# Substitutions in a minibinder against a Flavobacteriales PLAT domain-containing protein

The target was a PLAT domain-containing protein from a Flavobacteriales bacterium.

Target sequence: MNNLLTATLILAYLFLATACTKEQPEGDHAADITFRTDSSFTWRNDTVPLSDTLHIGINVSKGSDDIRSFFVDVAYDNGPRLRQDSVHVDSDPFTFVKTVITRDQAGTETWWFSVREYDGDITQRALTLTAQ

Starting binder sequence: DDDDDFWDVLTYEGKNYFFYQVKKDGGYRIYIFEIDDPQNIKIDIDKALLVIDVTNISEYEIGKKKLEYVKLLQ

Structure prediction before any mutation:
């Protein structure tokens, strides 16, 4: 069922990011997505200025299977995820820097970073920025 | 294999569900998972709660079916 009419987003949603991961230890380890925290990178949920330029630095390391693809999506407020980047990945580790120009009206933007492994497994992490 | 991977998260009545949707044979295959943290997601494709193939369906109808399936998984 597609839910695009009035409920452009069918979701009433909000959760705090909890970075607690309970990975399977024996040879079934998911890929790992981490954010660069050195100076000037945005790396956590935060309040940001309108129409500002930010950089999110992403490091990806493979788990038990090789990384196939990396994706970046953004969702504004409770809107749908809109694909921004699709990358075929041939390396481990894989690094990526996303330049973000924050929205020009108050609200939220959630940036999603996704990895697809060759075995079909998926890992995603998100950052929510509140622009004001 | 390809670039038509679509995903979405739906929270319903305190539970979080991850939807993974791929093109298949003129339609879509939809995988549904229950997840803990909607901002830190790890999916084992072999552990879907439900796998559904749909054809000849609009985006509105797909969204409506996703909600129906979540309601049934309660």

All structures and outcomes here were computed rather than measured, and real binding may differ from these predictions.

## Step 1: D1E, L10I, I45L and E68L

The binder substitutions D1E, L10I, I45L and E68L left predicted binding essentially unchanged. The binder shifted, and its longer E1 formed a salt bridge with target R68. Binder L45 kept isoleucine's contacts with target G120 and D121, while positions 10 and 68 made no lasting contact. The starting design remained the incumbent, the best so far and the basis for the next step.

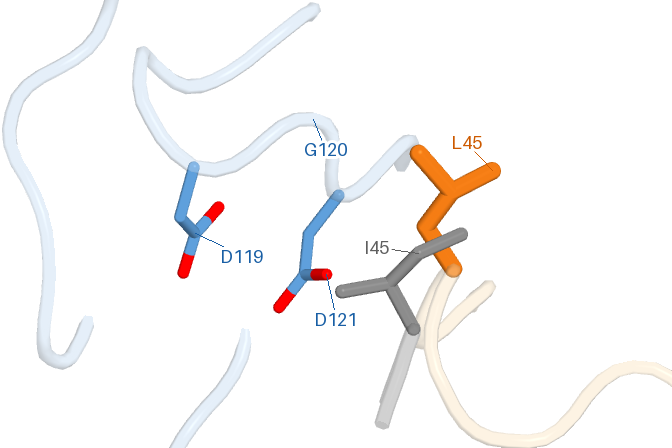
Binder I45L beside target D119, G120 and D121, with the old side chain gray, the new one orange and target residues blue. Only one of the repeated predictions is pictured each time, with dashes for its possible hydrogen bonds; the discussion ignores those that don't recur across predictions.

## Step 2: F18Q and E59R

With F18Q and E59R, the design was predicted to bind far more weakly, and both were discarded. In the binder's second strand, F18 had rested against target I122 and Q124, whereas glutamine only grazed Q124. The binder moved, and its W7 lost a hydrogen bond to target D73. Since position 59 lay outside the interface, the missing nonpolar ring was the likelier cause.

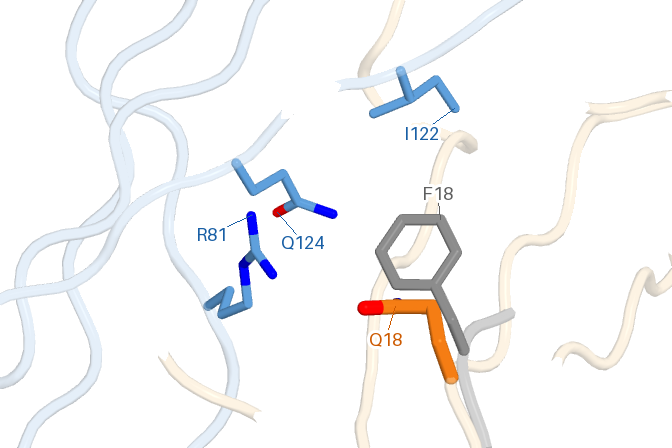
Binder F18Q with target R81, I122 and Q124.

## Step 3: W7F and G63Y

W7F and G63Y were predicted to boost binding, giving a new incumbent. In the first strand, F7 retained packing against target F71, S114, I122 and Q124 but gave up R81 and the hydrogen bond to D73. The binder resettled with its D5 against target F71. The smaller ring may have fitted this surface better, although an effect of Y63, in the helix and without steady target contact, could not be excluded.

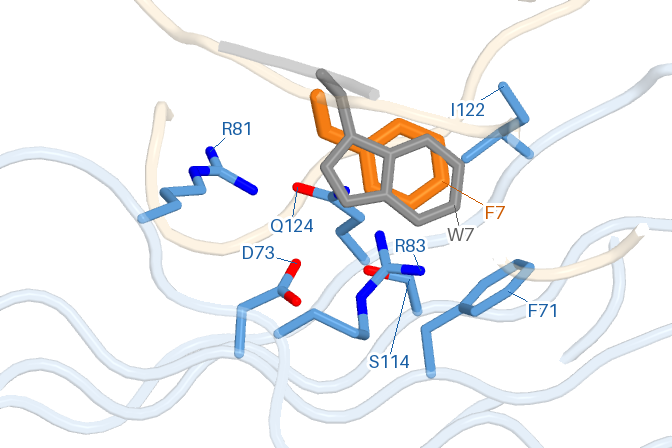
Binder W7F among target F71, D73, R81, S114, I122 and Q124.

## Step 4: F7W and V9A

Combining F7W with V9A brought a large predicted loss, so the incumbent stood. Tryptophan regained target D73 and R81, but binder D5 lost target F71 and R83, and binder F18 lost target I122. Alanine also removed valine's light contact with target R81 and W112. The bulkier ring may have displaced its neighbours, and alanine, a poorer strand former, may have loosened the strand.

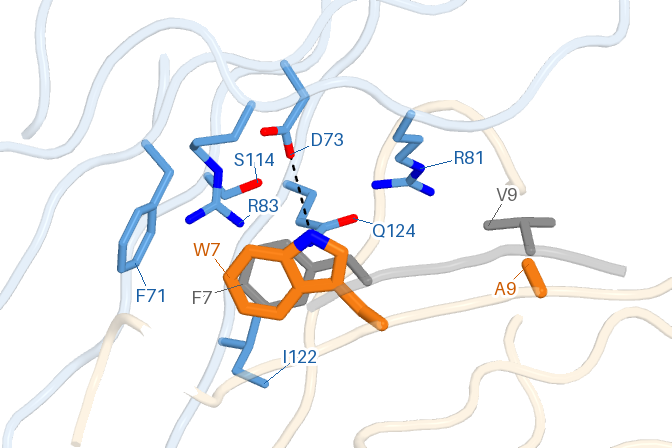
Binder F7W and V9A near target F71, D73, R81, R83 and I122.

## Step 5: Y20F and N40K

After Y20F and N40K, predicted binding was weaker, and neither was kept. Removing the hydroxyl of binder Y20 abolished its hydrogen bond to target R116, though the ring stayed packed. Binder K40 still lay against target R125, but now set one positive charge beside another. Either change could have accounted for the loss.

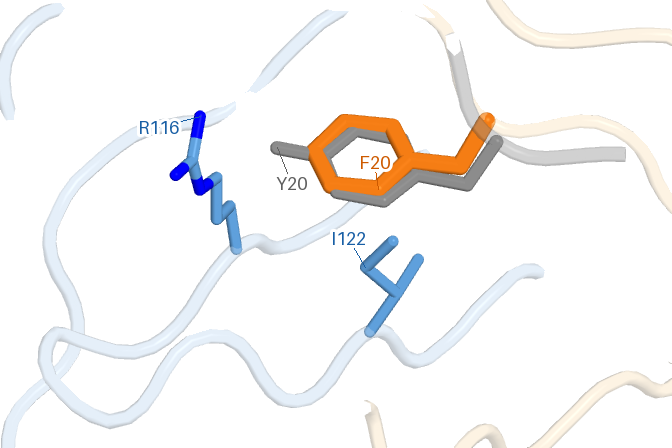
Binder Y20F beside target R116 and I122.

## Step 6: I41L and D44K

I41L and D44K, both in the binder's fourth strand, made no appreciable difference to predicted binding and were not adopted. L41 preserved the backbone pairing with target Q124. K44 replaced an acid near target D28 and D121 and formed salt bridges to both, while binder P38 and Q39 gained packing against target W112. These attractive contacts did not explain the unchanged outcome.

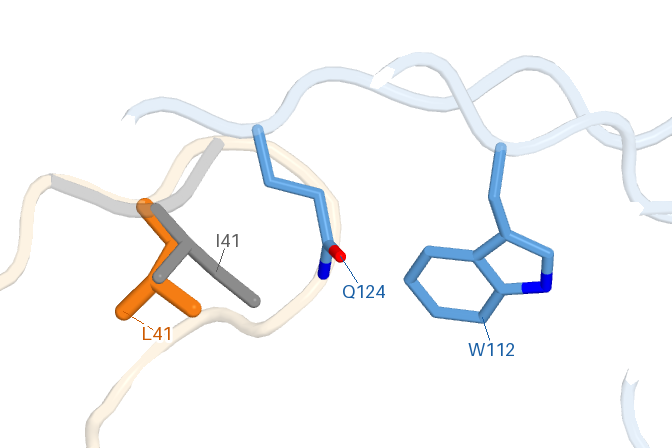
Binder I41L with target W112 and Q124.

## Step 7: D5F and I43M

D5F and I43M were predicted to diminish binding greatly and were dropped. Binder F5 kept the backbone hydrogen bond to target R83, but lost aspartate's salt bridge to R116 and its packing against F71. Binder M43 still paired with the backbone of target I122 but no longer packed against it. The surviving backbone bonds suggested that the cost lay in side-chain fit at one or both positions.

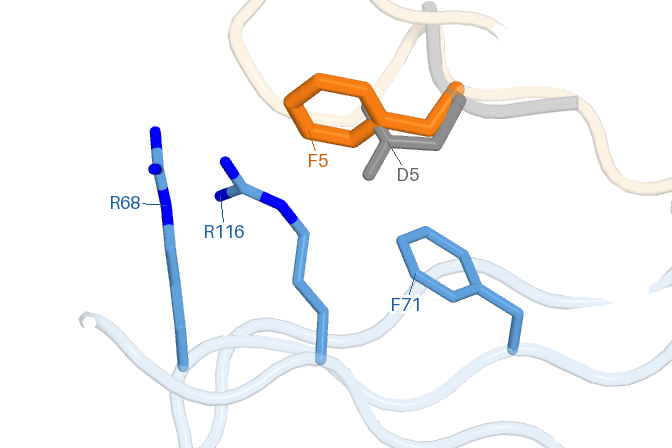
Binder D5F near target R68, F71 and R116.

## Step 8: I41L and K42R

The variant carrying I41L and K42R was predicted to bind more weakly and was set aside. Binder L41 again held target Q124, while R42 kept lysine's contact with target A30 but lost T123. Because I41L had been tolerated in step 6, arginine was the likelier cause, although D44K might have masked a cost of leucine there.

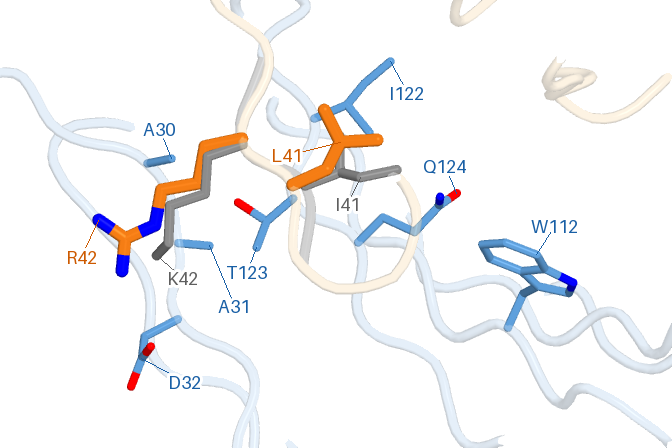
Binder K42R and I41L with target A30, D32, W112, T123 and Q124.

## Step 9: D2H, F7L, I41L and I43Y

D2H, F7L, I41L and I43Y together produced a large predicted loss, and none was retained. The variant could not be placed reliably on the target, so its contacts were unknown. In the incumbent, binder D2 had formed a salt bridge with target R68, and binder F7 and I43 had both covered target I122. Disturbing these together may have removed too much support.

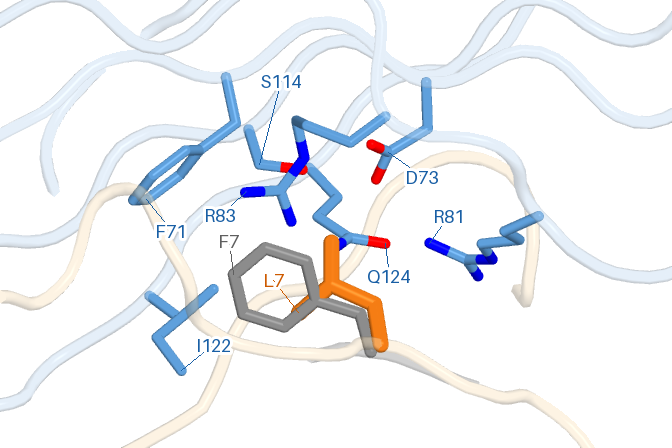
Binder F7L, with the variant overlaid on the earlier design's pose, near target F71, S114, I122 and Q124.

## Step 10: I41V and I43V

With I41V and I43V, the design was predicted to bind more tightly and became the incumbent. The valines kept their backbone pairing and packing with target Q124 and I122, respectively. Binder V9 now rested on target W112, and binder I45 exchanged a hydrogen bond to target D121 for backbone pairing with G120. Valine is β-branched like isoleucine but smaller, which may have let the paired strands settle together better.

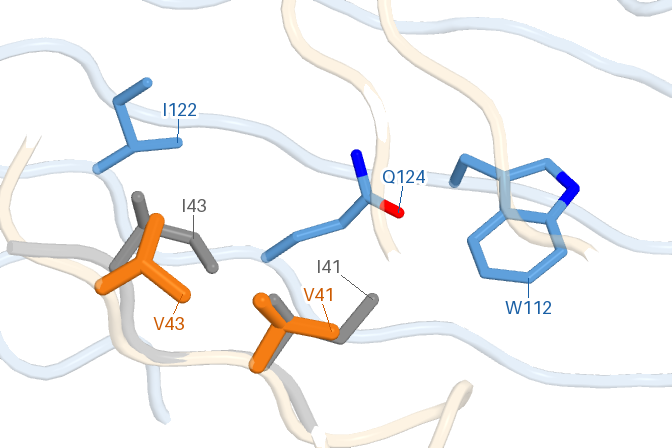
Binder I41V and I43V beside target W112, I122 and Q124.

## Step 11: P38E and N40G

P38E and N40G made predicted binding much weaker, leaving the incumbent in place. At binder loop position 38, glutamate, like proline, only brushed target W112 and Q124. Glycine lost asparagine's packing against target R125. Removing proline and adding glycine both free the backbone, so the entry to the fourth strand may also have become less ordered.

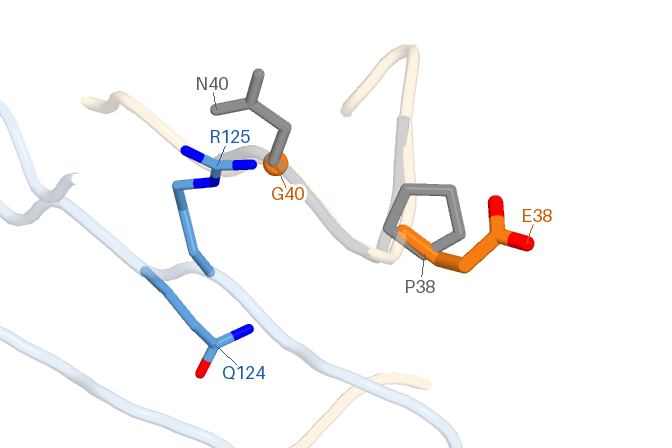
Binder P38E and N40G near target Q124 and R125.

## Step 12: F7N and V9A

F7N and V9A were predicted to diminish binding sharply and were rejected. Binder N7 hydrogen-bonded to target R81 and S114, but the ring's packing against F71, S114 and I122 disappeared. Binder A9 no longer reached target W112. New polar contacts, including salt bridges elsewhere, apparently could not replace the nonpolar packing.

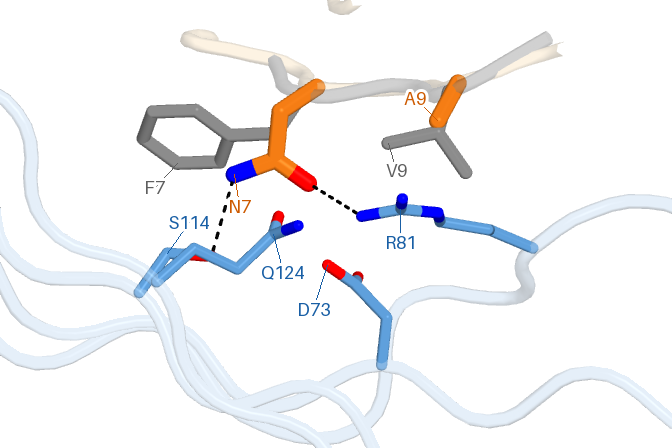
Binder F7N and V9A, with the old binder overlaid on the new pose, near target D73, R81, S114 and Q124.

## Step 13: V9E and D44N

V9E and D44N yielded a predicted gain, and both were carried forward. Binder E9 stayed against target W112 and added a salt bridge to R81. Binder N44 removed a negative charge beside target D121 and hydrogen-bonded to that residue and to the backbone of D119. Each substitution plausibly suited the local charge, but their contributions were not separated.

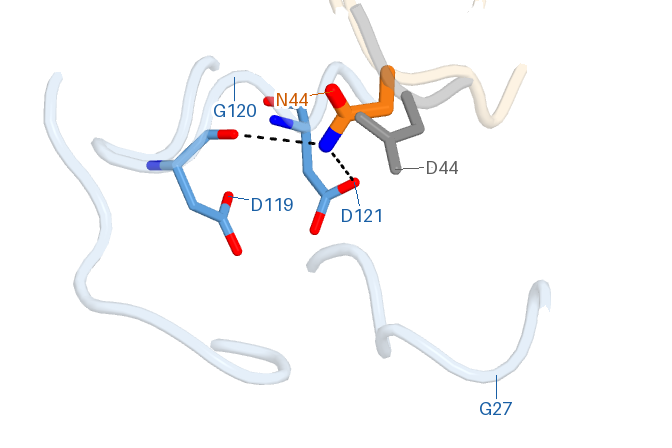
Binder D44N with target G27, D119, G120 and D121.

## Step 14: E9M and V43L

Following E9M and V43L, predicted binding was weaker, so the incumbent held. Binder M9 kept contact with target W112 but lost the packing and salt bridge with R81. Binder L43 made the same kinds of contact with target I122 as valine. The missing charge pair was the more visible explanation, though losing β-branching at position 43 may also have mattered.

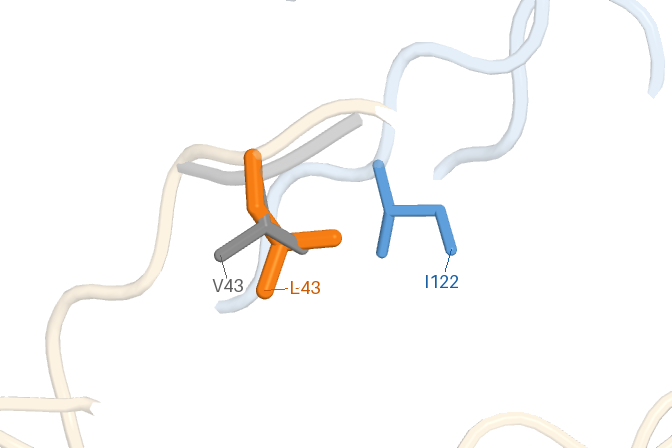
Binder V43L against target I122.

## Step 15: K42D and N44L

K42D and N44L led to a predicted loss and were not kept. Binder K42 had lain against target A30 and T123 and formed a salt bridge with D32; aspartate traded all this for a salt bridge with R125. Binder L44 touched target D121 but lacked asparagine's hydrogen bonds. Both new side chains seemed less suited to this acidic region.

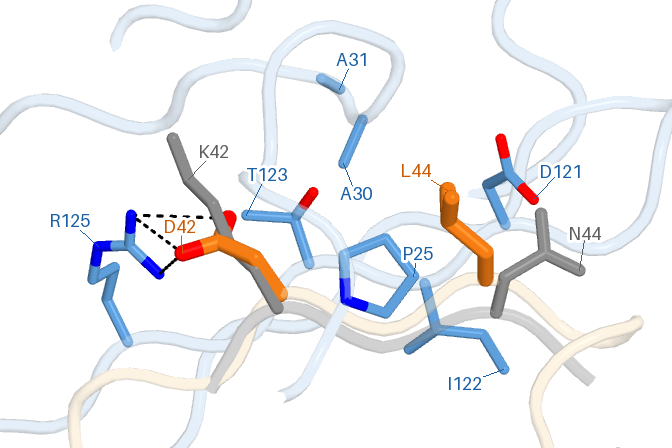
Binder K42D and N44L among target A30, D121, T123 and R125.

## Step 16: D5M and Q39N

With D5M and Q39N, predicted binding stayed about level, and the incumbent was retained. Binder M5 replaced a salt bridge to target R68 with packing, while keeping F71 and R83. The shorter binder N39 lost target W112 and T128 but remained paired with the backbone of A126. Renewed packing of binder F7 against target I122 may have offset these losses.

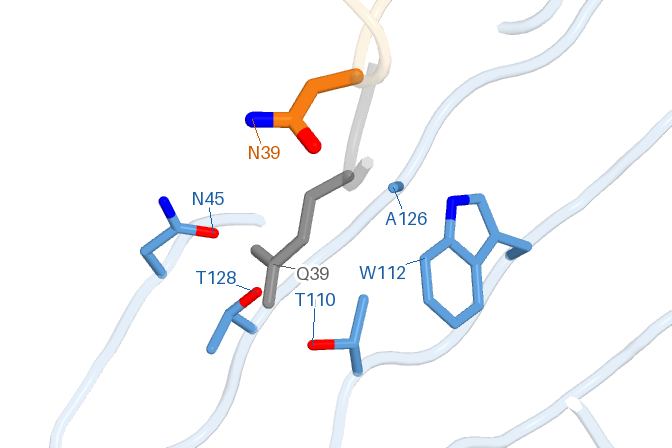
Binder Q39N near target N45, W112, A126 and T128.

## Step 17: D5H, F7S, Q39T and K47R

The design bearing D5H, F7S, Q39T and K47R was predicted to bind more weakly and was discarded. Binder H5 lost the salt bridge to target R68, S7 lost the ring's packing against target F71, R81 and S114, and T39 lost target W112 and T128. Binder R47 gained a salt bridge with target D28. Similar losses at positions 5 and 39 had been tolerated in step 16, making F7S the leading suspect.

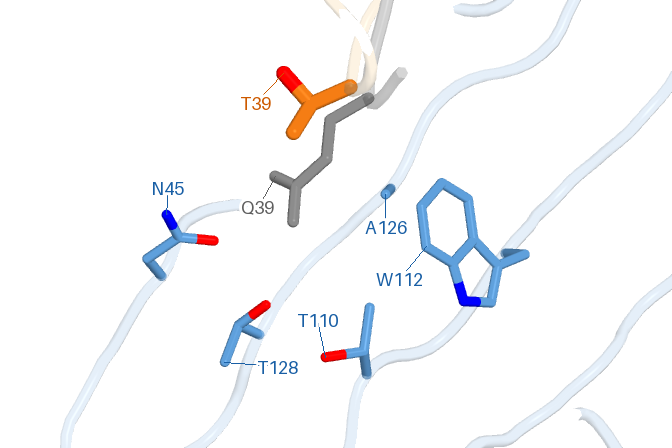
Binder Q39T with target N45, W112, A126 and T128.

## Step 18: D5E and N44D

D5E and N44D gave neither a clear predicted gain nor a loss, and the incumbent stood. The longer binder E5 formed salt bridges with both target R68 and R116. Binder D44, however, gave up asparagine's hydrogen bonds and returned a negative charge to the vicinity of target D121. The two effects may have cancelled.

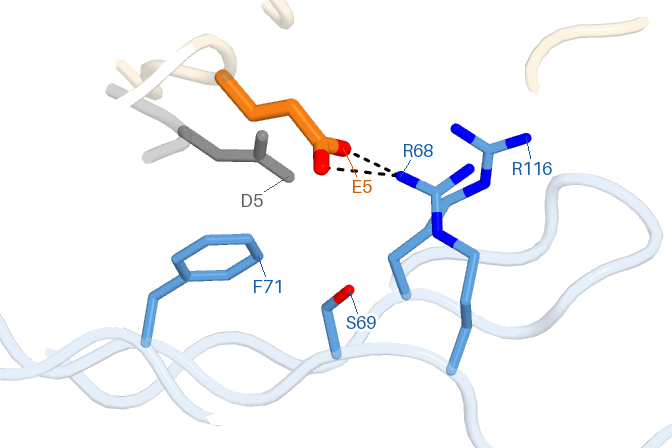
Binder D5E beside target R68, S69, F71 and R116.

## Step 19: D3Y, D5E, F6N and Q21N

D3Y, D5E, F6N and Q21N were predicted to boost binding, and all were adopted. Binder E5 again bridged target R68 and R116, this time with binder N44 intact. Binder Y3 lay against target R83, whereas aspartate had only skimmed R68 and F71. Position 6 remained marginal to the interface and position 21 outside it. Elsewhere, binder F7 gained target I122 and a backbone hydrogen bond to R81, and binder Y63 met target P80. Glutamate's reach and tyrosine's broad ring probably helped, though neither was tested alone.

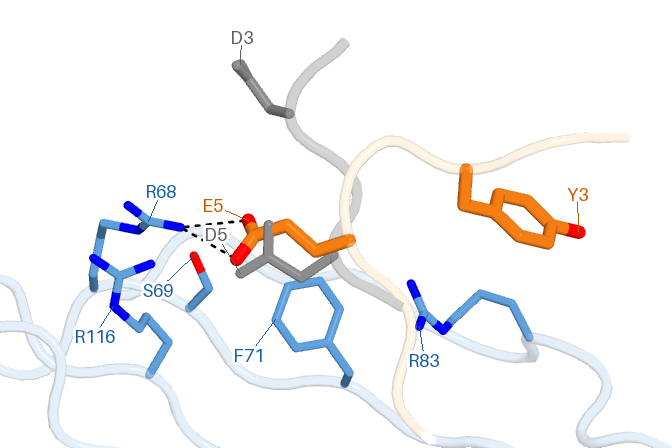
Binder D5E and D3Y with target R68, F71, R83 and R116.

## The final design

The design from step 19 was the best overall and was predicted to bind far more tightly than the start. It carried D3Y, D5E, F6N, W7F, V9E, Q21N, I41V, I43V, D44N and G63Y.

Final binder sequence: DDYDENFDELTYEGKNYFFYNVKKDGGYRIYIFEIDDPQNVKVNIDKALLVIDVTNISEYEIYKKKLEYVKLLQ

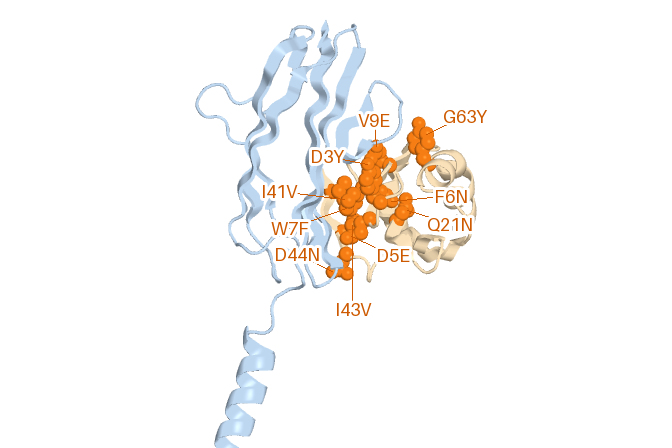
The whole final complex, with the target pale blue, the binder pale orange and side chains that differ from the start as orange spheres.

## What the predictions favored against this target

The predictions favored a binder whose residues 39, 41, 43 and 45 paired backbone to backbone with target A126, Q124, I122 and G120. Compact, β-branched valines did best at 41 and 43, and no variant with a larger replacement there improved. Alongside them, binder K42 complemented target D32, and a neutral hydrogen-bonding side chain at 44 suited target D119 and D121.

Aromatic side chains supplied the central packing: phenylalanine at binder position 7 over target F71, S114 and I122, another at 18 against target I122 and Q124, and tyrosine at 20, whose hydroxyl reached target R116. Around them, the best design placed glutamate at 5 between target R68 and R116 and at 9 beside target R81, although methionine at 5 was tolerated.

Since substitutions always came in groups, the cautions remained inferences. The predictions argued against small or polar replacements for the rings at binder positions 7 and 18, alanine at 9, added flexibility at 38 and 40, a positive charge beside target R125, and replacing binder K42. Extra salt bridges did not guarantee a predicted gain, and appeared most useful when strand pairing and aromatic packing were preserved.